Client: What surface of the target does the binder cover?

Consultant: A mostly helical patch on a bacterial DUF6922 domain-containing protein, mixing charged and hydrophobic side chains. The structures are computed, as is every verdict on whether binding rises, falls or holds.

Client: Here is the target: MKVMKFRQSLFWDADPKKIDPQKNAQYIIERVADFGHDDEVRWVWNFYDKPLLKRIIEKSRCLRAETKNLWTALLME

And the starting antibody Fv: VH: EVQLVESGGGLVQPGGSLRLSCAASGFTSSNYFIHWVRQSPGKGLEWVARIVLGNGNTRYADSVKGRFTISADTSKNTAYLQMNSLRAEDTAIYYCSRSRIILPIGFDYWGQGTLVTVSS VL: DIQMTQSPILLSASVGDRVTITCRASQDIENNLAWYQQRTNGSPRLLIYSASNLYSGVPSRFSGSRSGTDFTLTISSLQPEDEADYYCQQQYSSSYTFGAGTKVEIK

Co-folded model of the target and the binder:
């Protein structure tokens, strides 16, 4: 599966060249869930396994409430 | 039965404002985007904006950013398109439609459309 | 922005003919392409999604295919009710760009 291009405007507080999908999964998932474009959301959905997504969404202290509600509903299907 | 019904179209002068409604029924899943798509003789079909009902997550075409606002009333299962600073090139039939958020399976239901005419 | 170049603009054919409409994406969009039919005074109707999957309720004479960034809608045996405008749409990016359309007329 292709690695998503890490937009500076989405990851404004990091060097996009240093973002690693495996090491930085939580950072990527949280940023895309709150602010991602539709294709970035689909990439996150397909790239990471669902148990990991569930854990990160449920434990996150920085996600907007509406984001948690959306992702919780999506993941319960 | 899935239905999408647009309303609120009409004649408006350049610089004016208009609010469109898209009443959705037959589905309540948060798994769908509601889209606005417009159609004009000069530009054909053009995607305008989309929202997730109940969540408020929005996206806009560059041609309407700063002028149009998409919003929703979850209790009425209705999306709205507030159109400000209208221009002649905004003249079109405006459709609402839906698509799945996670699966790109196309826009499977469309409303009948509502006509917006921007003319002096 | 992903541009979708659709051809021909106008296609005139007889009942029973095999017709082919093409759509080219300005970049790789994988299989993220949909085809729509719009009859006179009607709303768009989804025919094909994910480049080649027939939407539920659409007659089997419609099919879609992909070769790289080139996408094709085929009607294997044109029927009178197929007289309509046809549009492709990319679903790869958040811009959801449509092709300019192809009008199919019955001779």
């Amino acid at each position: 599966m292709k690695v998503m291009k890490f937009r500076q405007s989405l990851f404004w507080d990091a060097d996009p060249k240093k973002i690693d999908p495996q090491k930085n999964a939580q950072y990527i998932i949280e940023r895309v869930a709150d602010f991602g474009h539709d294709d970035e959301v689909r990439w996150v959905w397909n790239f990471y396994d669902k148990p990991l997504l569930k854990r990160i969404i449920e434990k996150s202290r920085c996600l907007r409430a509406e984001t948690k509600n959306l992702w919780t509903a999506l993941l319960m299907e | 039965e899935v239905q999408l019904v647009e309303s609120g179209g009409g004649l408006v002068q350049p610089g004016g404002s208009l609010r469109l409604s898209c009443a959705a029924s037959g589905f309540t899943s948060s798994n769908y985007f509601i889209h606005w798509v417009r159609q004009s003789p000069g530009k054909g079909l053009e995607w305008v904006a989309r929202i997730v009902l109940g969540n408020g997550n929005t996206r806009y075409a560059d041609s309407v950013k700063g002028r149009f606002t998409i919003s929703a009333d979850t209790s009425k299962n209705t999306a709205y398109l507030q159109m400000n600073s209208l221009r002649a090139e905004d003249t079109a039939i405006y459709y609402c439609s839906r698509s799945r958020i996670i699966l790109p399976i196309g826009f499977d239901y469309w409303g009948q459309g509502t006509l917006v005419t921007v003319s002096s | 922005d992903i541009q979708m170049t659709q051809s021909p603009i106008l296609l005139s054919a007889s009942v029973g003919d095999r017709v082919t409409i093409t759509c080219r994406a300005s970049q790789d969009i994988e299989n993220n392409l949909a085809w729509y039919q719009q009859r006179t005074n009607g709303s768009p109707r989804l025919l094909i999604y994910s480049a080649s999957n027939l939407y539920s309720g659409v007659p089997s004479r419609f099919s879609g295919s992909r070769s790289g960034t080139d996408f094709t809608l085929t009607i294997s045996s044109l029927q009178p009710e197929d007289e309509a405008d046809y549009y492709c749409q990319q679903q790869y990016s958040s811009s959801y760009t449509f092709g300019a359309g192809t009008k199919v007329e019955i001779k």

Consultant: Numbering is sequential along each chain. Binder residues carry VH or VL; all others are the target's.

Client: How does binding fare with VH R50K and VH I102Y?

Consultant: The starting design has no reliable pose, so VH Arg50 and VH Ile102 have no known partners. Predicted binding is impaired. The variant cannot be placed reliably either, leaving the drop unexplained.

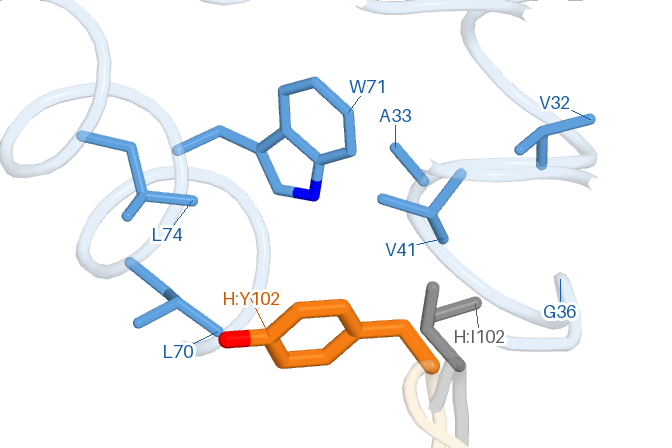
VH I102Y near target Val41, Leu70 and Trp71, with the old binder overlaid on the new pose (old side chain gray, new orange, target blue). Dashes in these pictures mark polar contacts in a single prediction; a bond that most other predictions lack is treated as absent in the text.

Client: Would ordering VH N55R with VL D28Q give me a better binder?

Consultant: VH Asn55 and VL Asp28 have no assignable contacts. No, a worse binder is predicted. The pose stays uncertain and offers no reason.

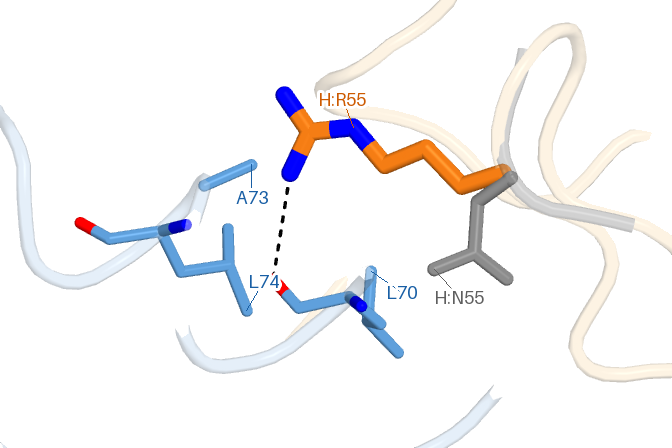
VH N55R near target Leu70, Ala73 and Leu74, with the old binder overlaid on the new pose.

Client: Does VH N55S with VH I101Y gain or lose affinity?

Consultant: Neither VH Asn55 nor VH Ile101 has a dependable partner. The variant loses predicted affinity, again without a trustworthy pose to interpret. The starting design remains the running best.

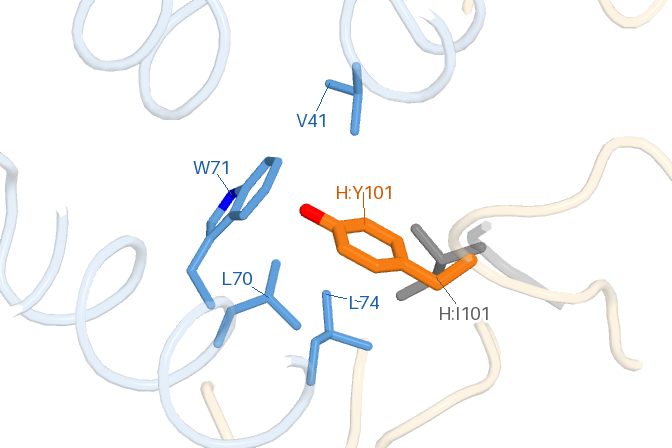
VH I101Y near target Val41, Leu70, Trp71 and Leu74.

Client: Evaluate VH L103S with VL E30D: better, worse or equivalent?

Consultant: What VH Leu103 and VL Glu30 touch is unknown. A better binder is predicted, and it becomes the running best. A credible pose emerges, yet neither new residue contacts the target consistently. The effect may be indirect, perhaps through loop shape, and neither substitution can be credited alone.

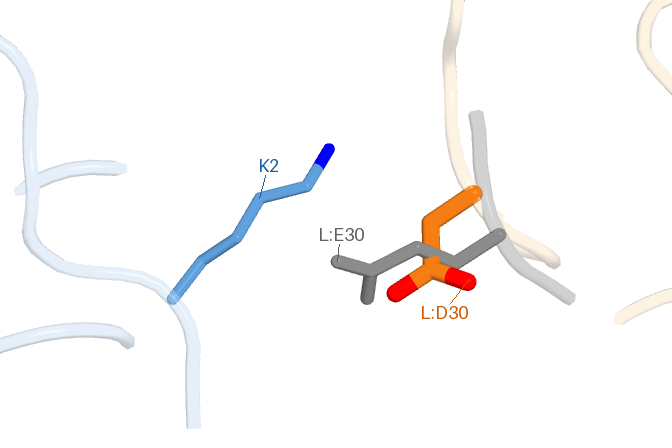
VL E30D with target Lys2.

Client: Do VH R50H and VH N57V hurt or help?

Consultant: VH Arg50 forms a salt bridge with Asp38, and VH Asn57 rests against Leu70. They hurt badly in the prediction, and the pose becomes unreliable. Histidine is shorter and mostly neutral, so it probably cannot keep the bridge, though the valine may share the blame.

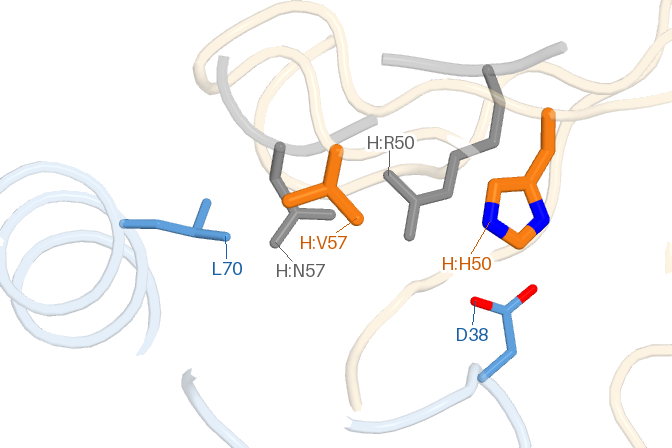
VH R50H and VH N57V with target Asp38 and Leu70.

Client: Characterise the outcome of VH V52L.

Consultant: VH Val52 sits against Leu70. Predicted binding is severely impaired, with no dependable pose left. Leucine is also hydrophobic but reaches farther, which suggests a tight space suited to compact valine.

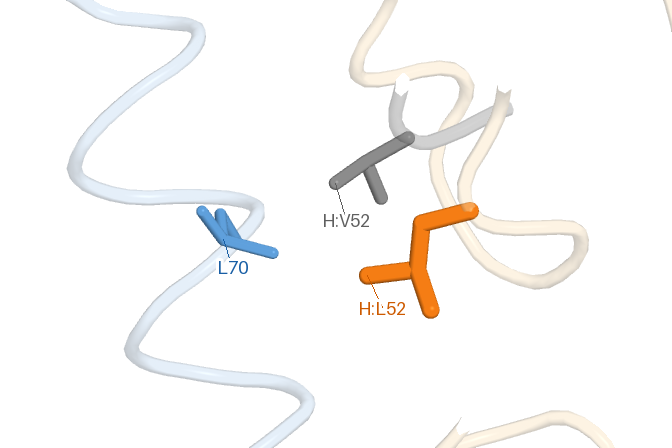
VH V52L with target Leu70.

Client: Would VH I102V with VL S95P be a better order?

Consultant: VH Ile102 nestles against Trp45 and Leu74, while VL Ser95 has no lasting contact. Yes, a far better binder is predicted, and both substitutions carry forward. Valine keeps both partners, and proline stays off the target. VH Asn31 now meets Leu74, and VL Tyr92 touches Asp39 and hydrogen-bonds to Arg42 through its backbone, although VL Ser94 loses a bond to the Asp38 backbone. The smaller valine may seat better, or proline may stiffen CDR-L3; this round cannot separate the two.

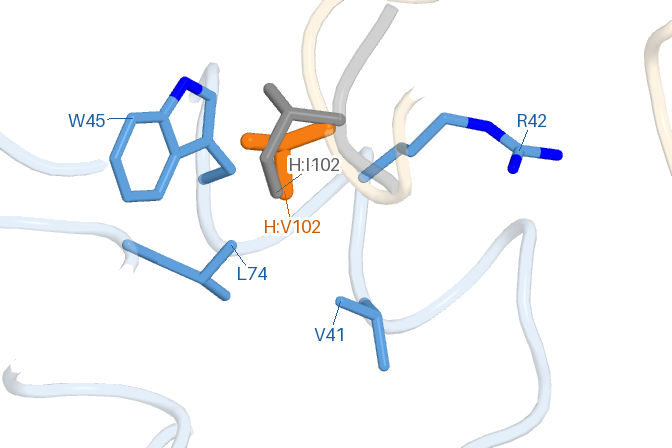
VH I102V with target Val41, Arg42, Trp45 and Leu74.

Client: Does VH N55Y gain or lose affinity against the running best?

Consultant: VH Asn55 lies against Glu66. The variant loses a great deal of predicted affinity. Tyrosine reaches Asn69 and Leu70 instead, while VH Val52 loses Leu70, and VH Asn31 and VH Val102 lose Leu74. The bulky ring probably pries its neighbours off these leucines.

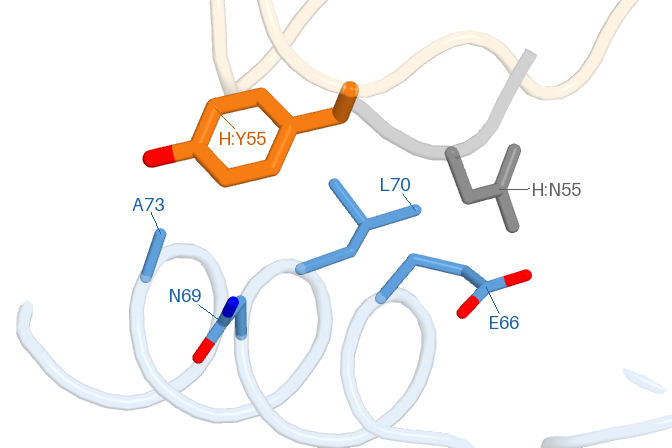
VH N55Y with target Glu66, Asn69, Leu70 and Ala73.

Client: And VH N55Y together with VL Q91H: better, worse or equivalent?

Consultant: VH Asn55 touches Glu66, and the VL Gln91 backbone hydrogen-bonds to Arg42. A far worse binder is predicted. Tyrosine covers Asn69, Leu70 and Ala73, while histidine only grazes Arg42. The same Leu74 contacts disappear, and VH Phe33 leaves Asp38. Tyrosine alone was already costly, so histidine's share is unclear.

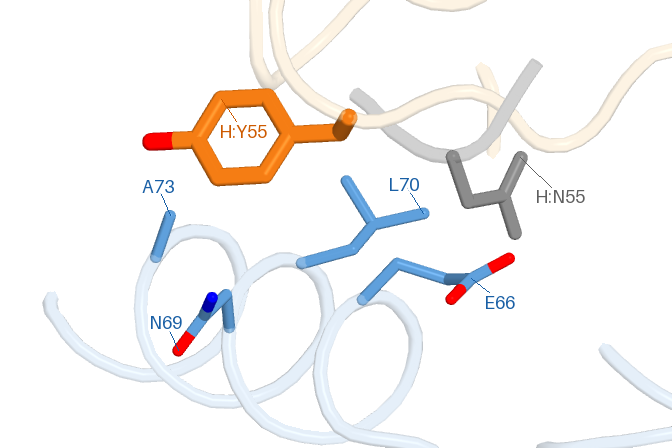
VH N55Y with target Glu66, Asn69, Leu70 and Ala73.

Client: Does VH R50Y hurt or help?

Consultant: VH Arg50 holds the salt bridge to Asp38. The substitution is predicted to help, giving a new running best. Tyrosine lies against Asp38 and hydrogen-bonds to both its side chain and backbone. VH Asn55 gains hydrogen bonds to Thr67, the Ala33 backbone and, through its own backbone, Arg64. VL Gln91 loses Arg42, and VL Tyr92 loses Asp39. A long, rigid hydrogen-bond donor seems to seat CDR-H2 better than a flexible charge does.

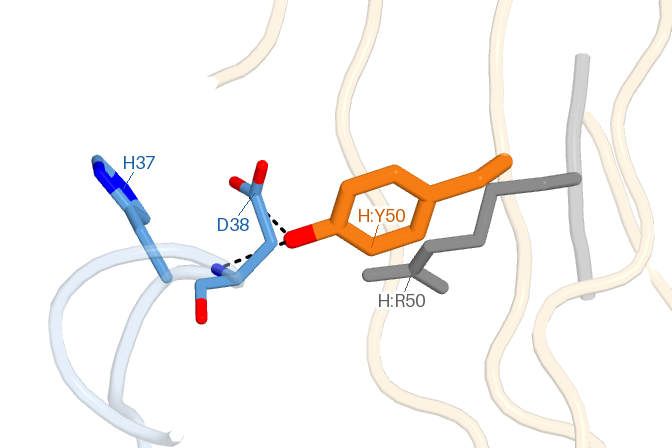
VH R50Y with target His37 and Asp38.

Client: What is the outcome of VH S30K with VL S94R?

Consultant: VH Ser30 brushes Leu70, and VL Ser94 hydrogen-bonds to Asp38 through backbone and side chain. Predicted binding is greatly impaired. Lysine still only brushes Leu70. Arginine bonds to His37 and forms salt bridges with Asp38 and Asp39, and VL Tyr92 bonds to Lys2. However, VH Arg59 loses its Asp38 bridge, VH Ile101 loses Leu74, and VL Ser93 loses Asp39. The new arginine may be competing for an aspartate that is already well served.

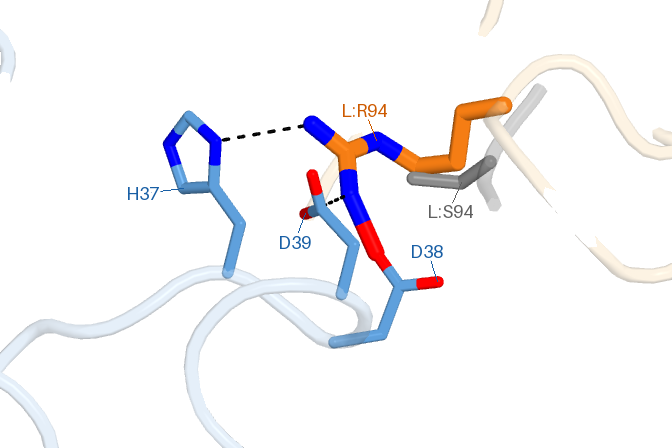
VL S94R with target His37, Asp38 and Asp39.

Client: Would ordering VH N57G with VL S93T improve on what I have?

Consultant: VH Asn57 hydrogen-bonds to Arg64 and the Asp34 backbone, and VL Ser93 touches Asp39. No, a much worse binder is predicted, with no reliable pose. Glycine lacks the amide side chain and may loosen the loop, though threonine's added methyl could also matter.

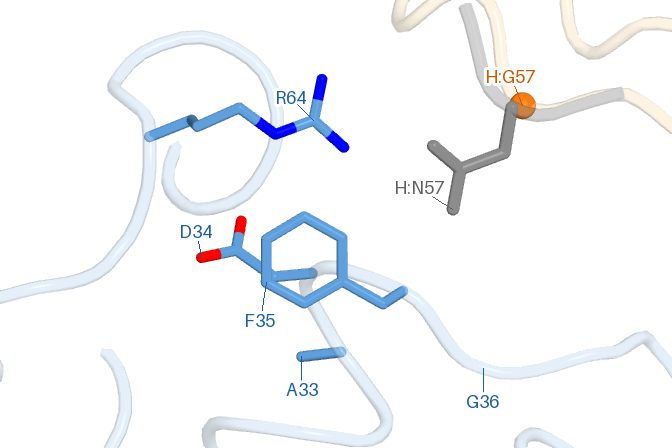
VH N57G, overlaid on the earlier pose, with target Asp34, Phe35 and Arg64.

Client: Do VH Y50L and VH R59H gain or lose affinity?

Consultant: VH Tyr50 grips Asp38, while VH Arg59 forms a salt bridge with it and both touches and hydrogen-bonds to His37. Predicted affinity falls sharply, and the pose is uncertain. Losing the hydroxyl and the positive charge together probably leaves Asp38 short of partners.

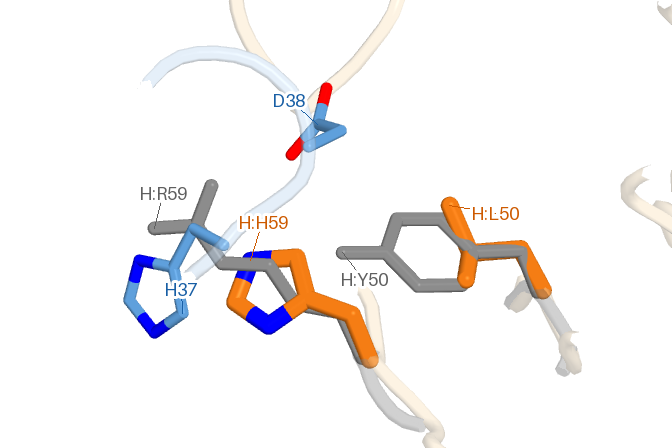
VH R59H and VH Y50L, overlaid on the earlier pose, with target His37 and Asp38.

Client: Evaluate VH Y50N with VH V52W.

Consultant: VH Tyr50 bonds to Asp38, and VH Val52 meets Leu70. A far worse binder is predicted, without a credible pose. Asparagine may be too short to reach Asp38, and tryptophan too large for a site where even leucine fares badly.

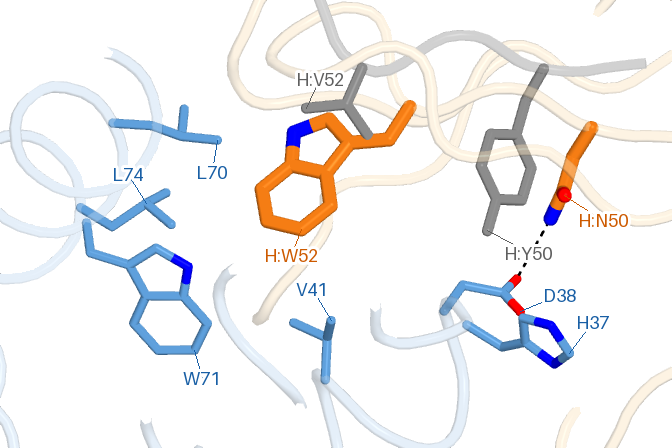
VH V52W and VH Y50N with target Asp38, Val41, Leu70 and Trp71.

Client: Do VH G54Y and VH V102E hurt or help?

Consultant: VH Gly54 skims Glu66 and Leu70, and VH Val102 contacts Trp45 and Leu74. They hurt heavily in the prediction. Tyrosine lies against Ala33, Thr67, Leu70 and Trp71, hydrogen-bonding to Trp71 and the Ala33 backbone. VH Asn57 gains bonds to the Phe35 and Gly36 backbones, and VH Arg59 bridges to Asp39. But VH Asn55 loses Ala33 and Glu66, and VH Asn31 loses Leu74. Glutamate keeps Trp45, loses Leu74 and sits near Glu77. Charge repulsion and a displaced CDR-H2 could both contribute.

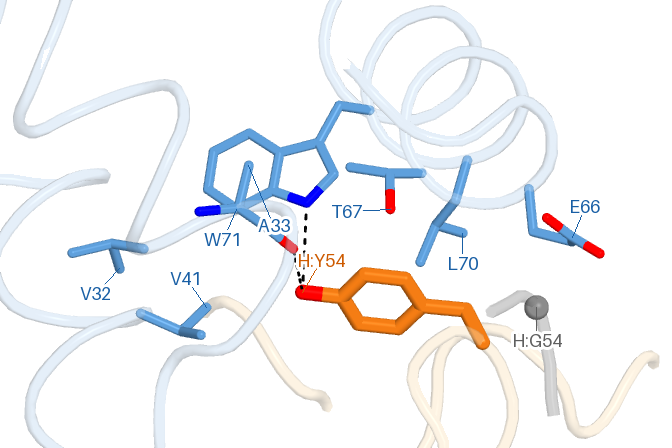
VH G54Y with target Ala33, Thr67, Leu70 and Trp71.

Client: Characterise VH R59N with VL Y96F.

Consultant: VH Arg59 engages His37 and Asp38, and VL Tyr96 hydrogen-bonds to Asp38 and Arg42. Predicted binding is strongly impaired. The pose shifts, and neither new residue keeps a stable contact. Removing a charge and a hydroxyl probably unravels the network around Asp38.

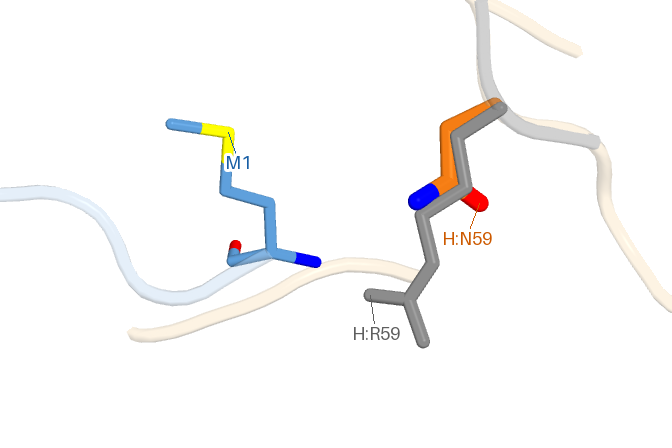
VH R59N with target Met1, with the old binder overlaid on the new pose.

Client: Would ordering VH Y50H with VH G54Y give me a better binder?

Consultant: VH Tyr50 holds Asp38, and VH Gly54 lightly touches Glu66 and Leu70. No, a far worse one is predicted, and it cannot be placed reliably. Histidine probably lacks tyrosine's reach, while a ring replacing glycine may crowd the loop.

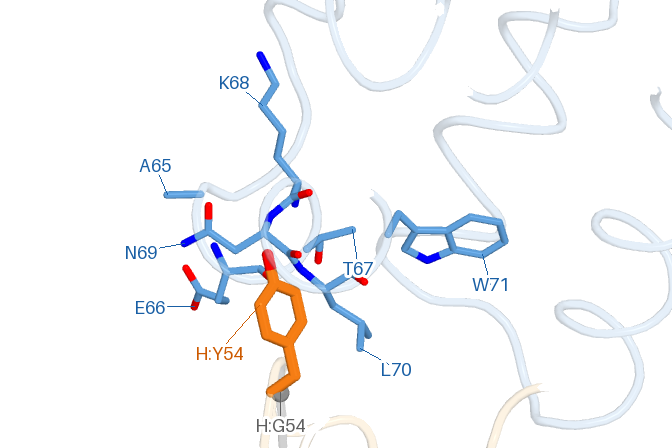
VH G54Y, overlaid on the earlier pose, with target Glu66, Thr67, Leu70 and Trp71.

Client: Which design is best overall?

Consultant: The one carrying VH R50Y, VH I102V, VH L103S, VL E30D and VL S95P. It has a confidently modelled interface and is predicted to bind far better than the start.

Its sequence is: VH: EVQLVESGGGLVQPGGSLRLSCAASGFTSSNYFIHWVRQSPGKGLEWVAYIVLGNGNTRYADSVKGRFTISADTSKNTAYLQMNSLRAEDTAIYYCSRSRIVSPIGFDYWGQGTLVTVSS VL: DIQMTQSPILLSASVGDRVTITCRASQDIDNNLAWYQQRTNGSPRLLIYSASNLYSGVPSRFSGSRSGTDFTLTISSLQPEDEADYYCQQQYSSPYTFGAGTKVEIK

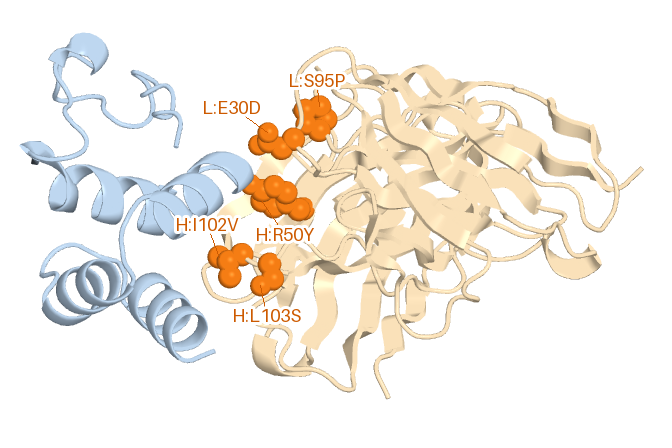
The final complex, target pale blue and binder pale orange, with side chains that differ from the start as orange spheres.

Client: So what does this target want from a binder?

Consultant: The predictions favor surrounding Asp38 with well-placed donors: tyrosine at VH 50 and VL 96, arginine at VH 59 and serine at VL 94, with VH Phe33 alongside. They favor compact hydrophobic side chains on the greasy patch, with VH Val52 on Leu70, VH Ile101 on Leu74, and VH Val102 on Trp45 and Leu74. Small amides at VH 55 and 57 suit Arg64, Thr67 and the nearby backbone, while VH Arg100 and VH Asn31 pair with Glu77.

They disfavor extra bulk at VH 52 and 55. On the weaker evidence of paired substitutions, they also disfavor a ring at VH 54, shorter side chains at VH 50 or 59, an acid at VH 102 and arginine at VL 94. New contacts tend not to pay when they displace existing ones on Asp38 or Leu74.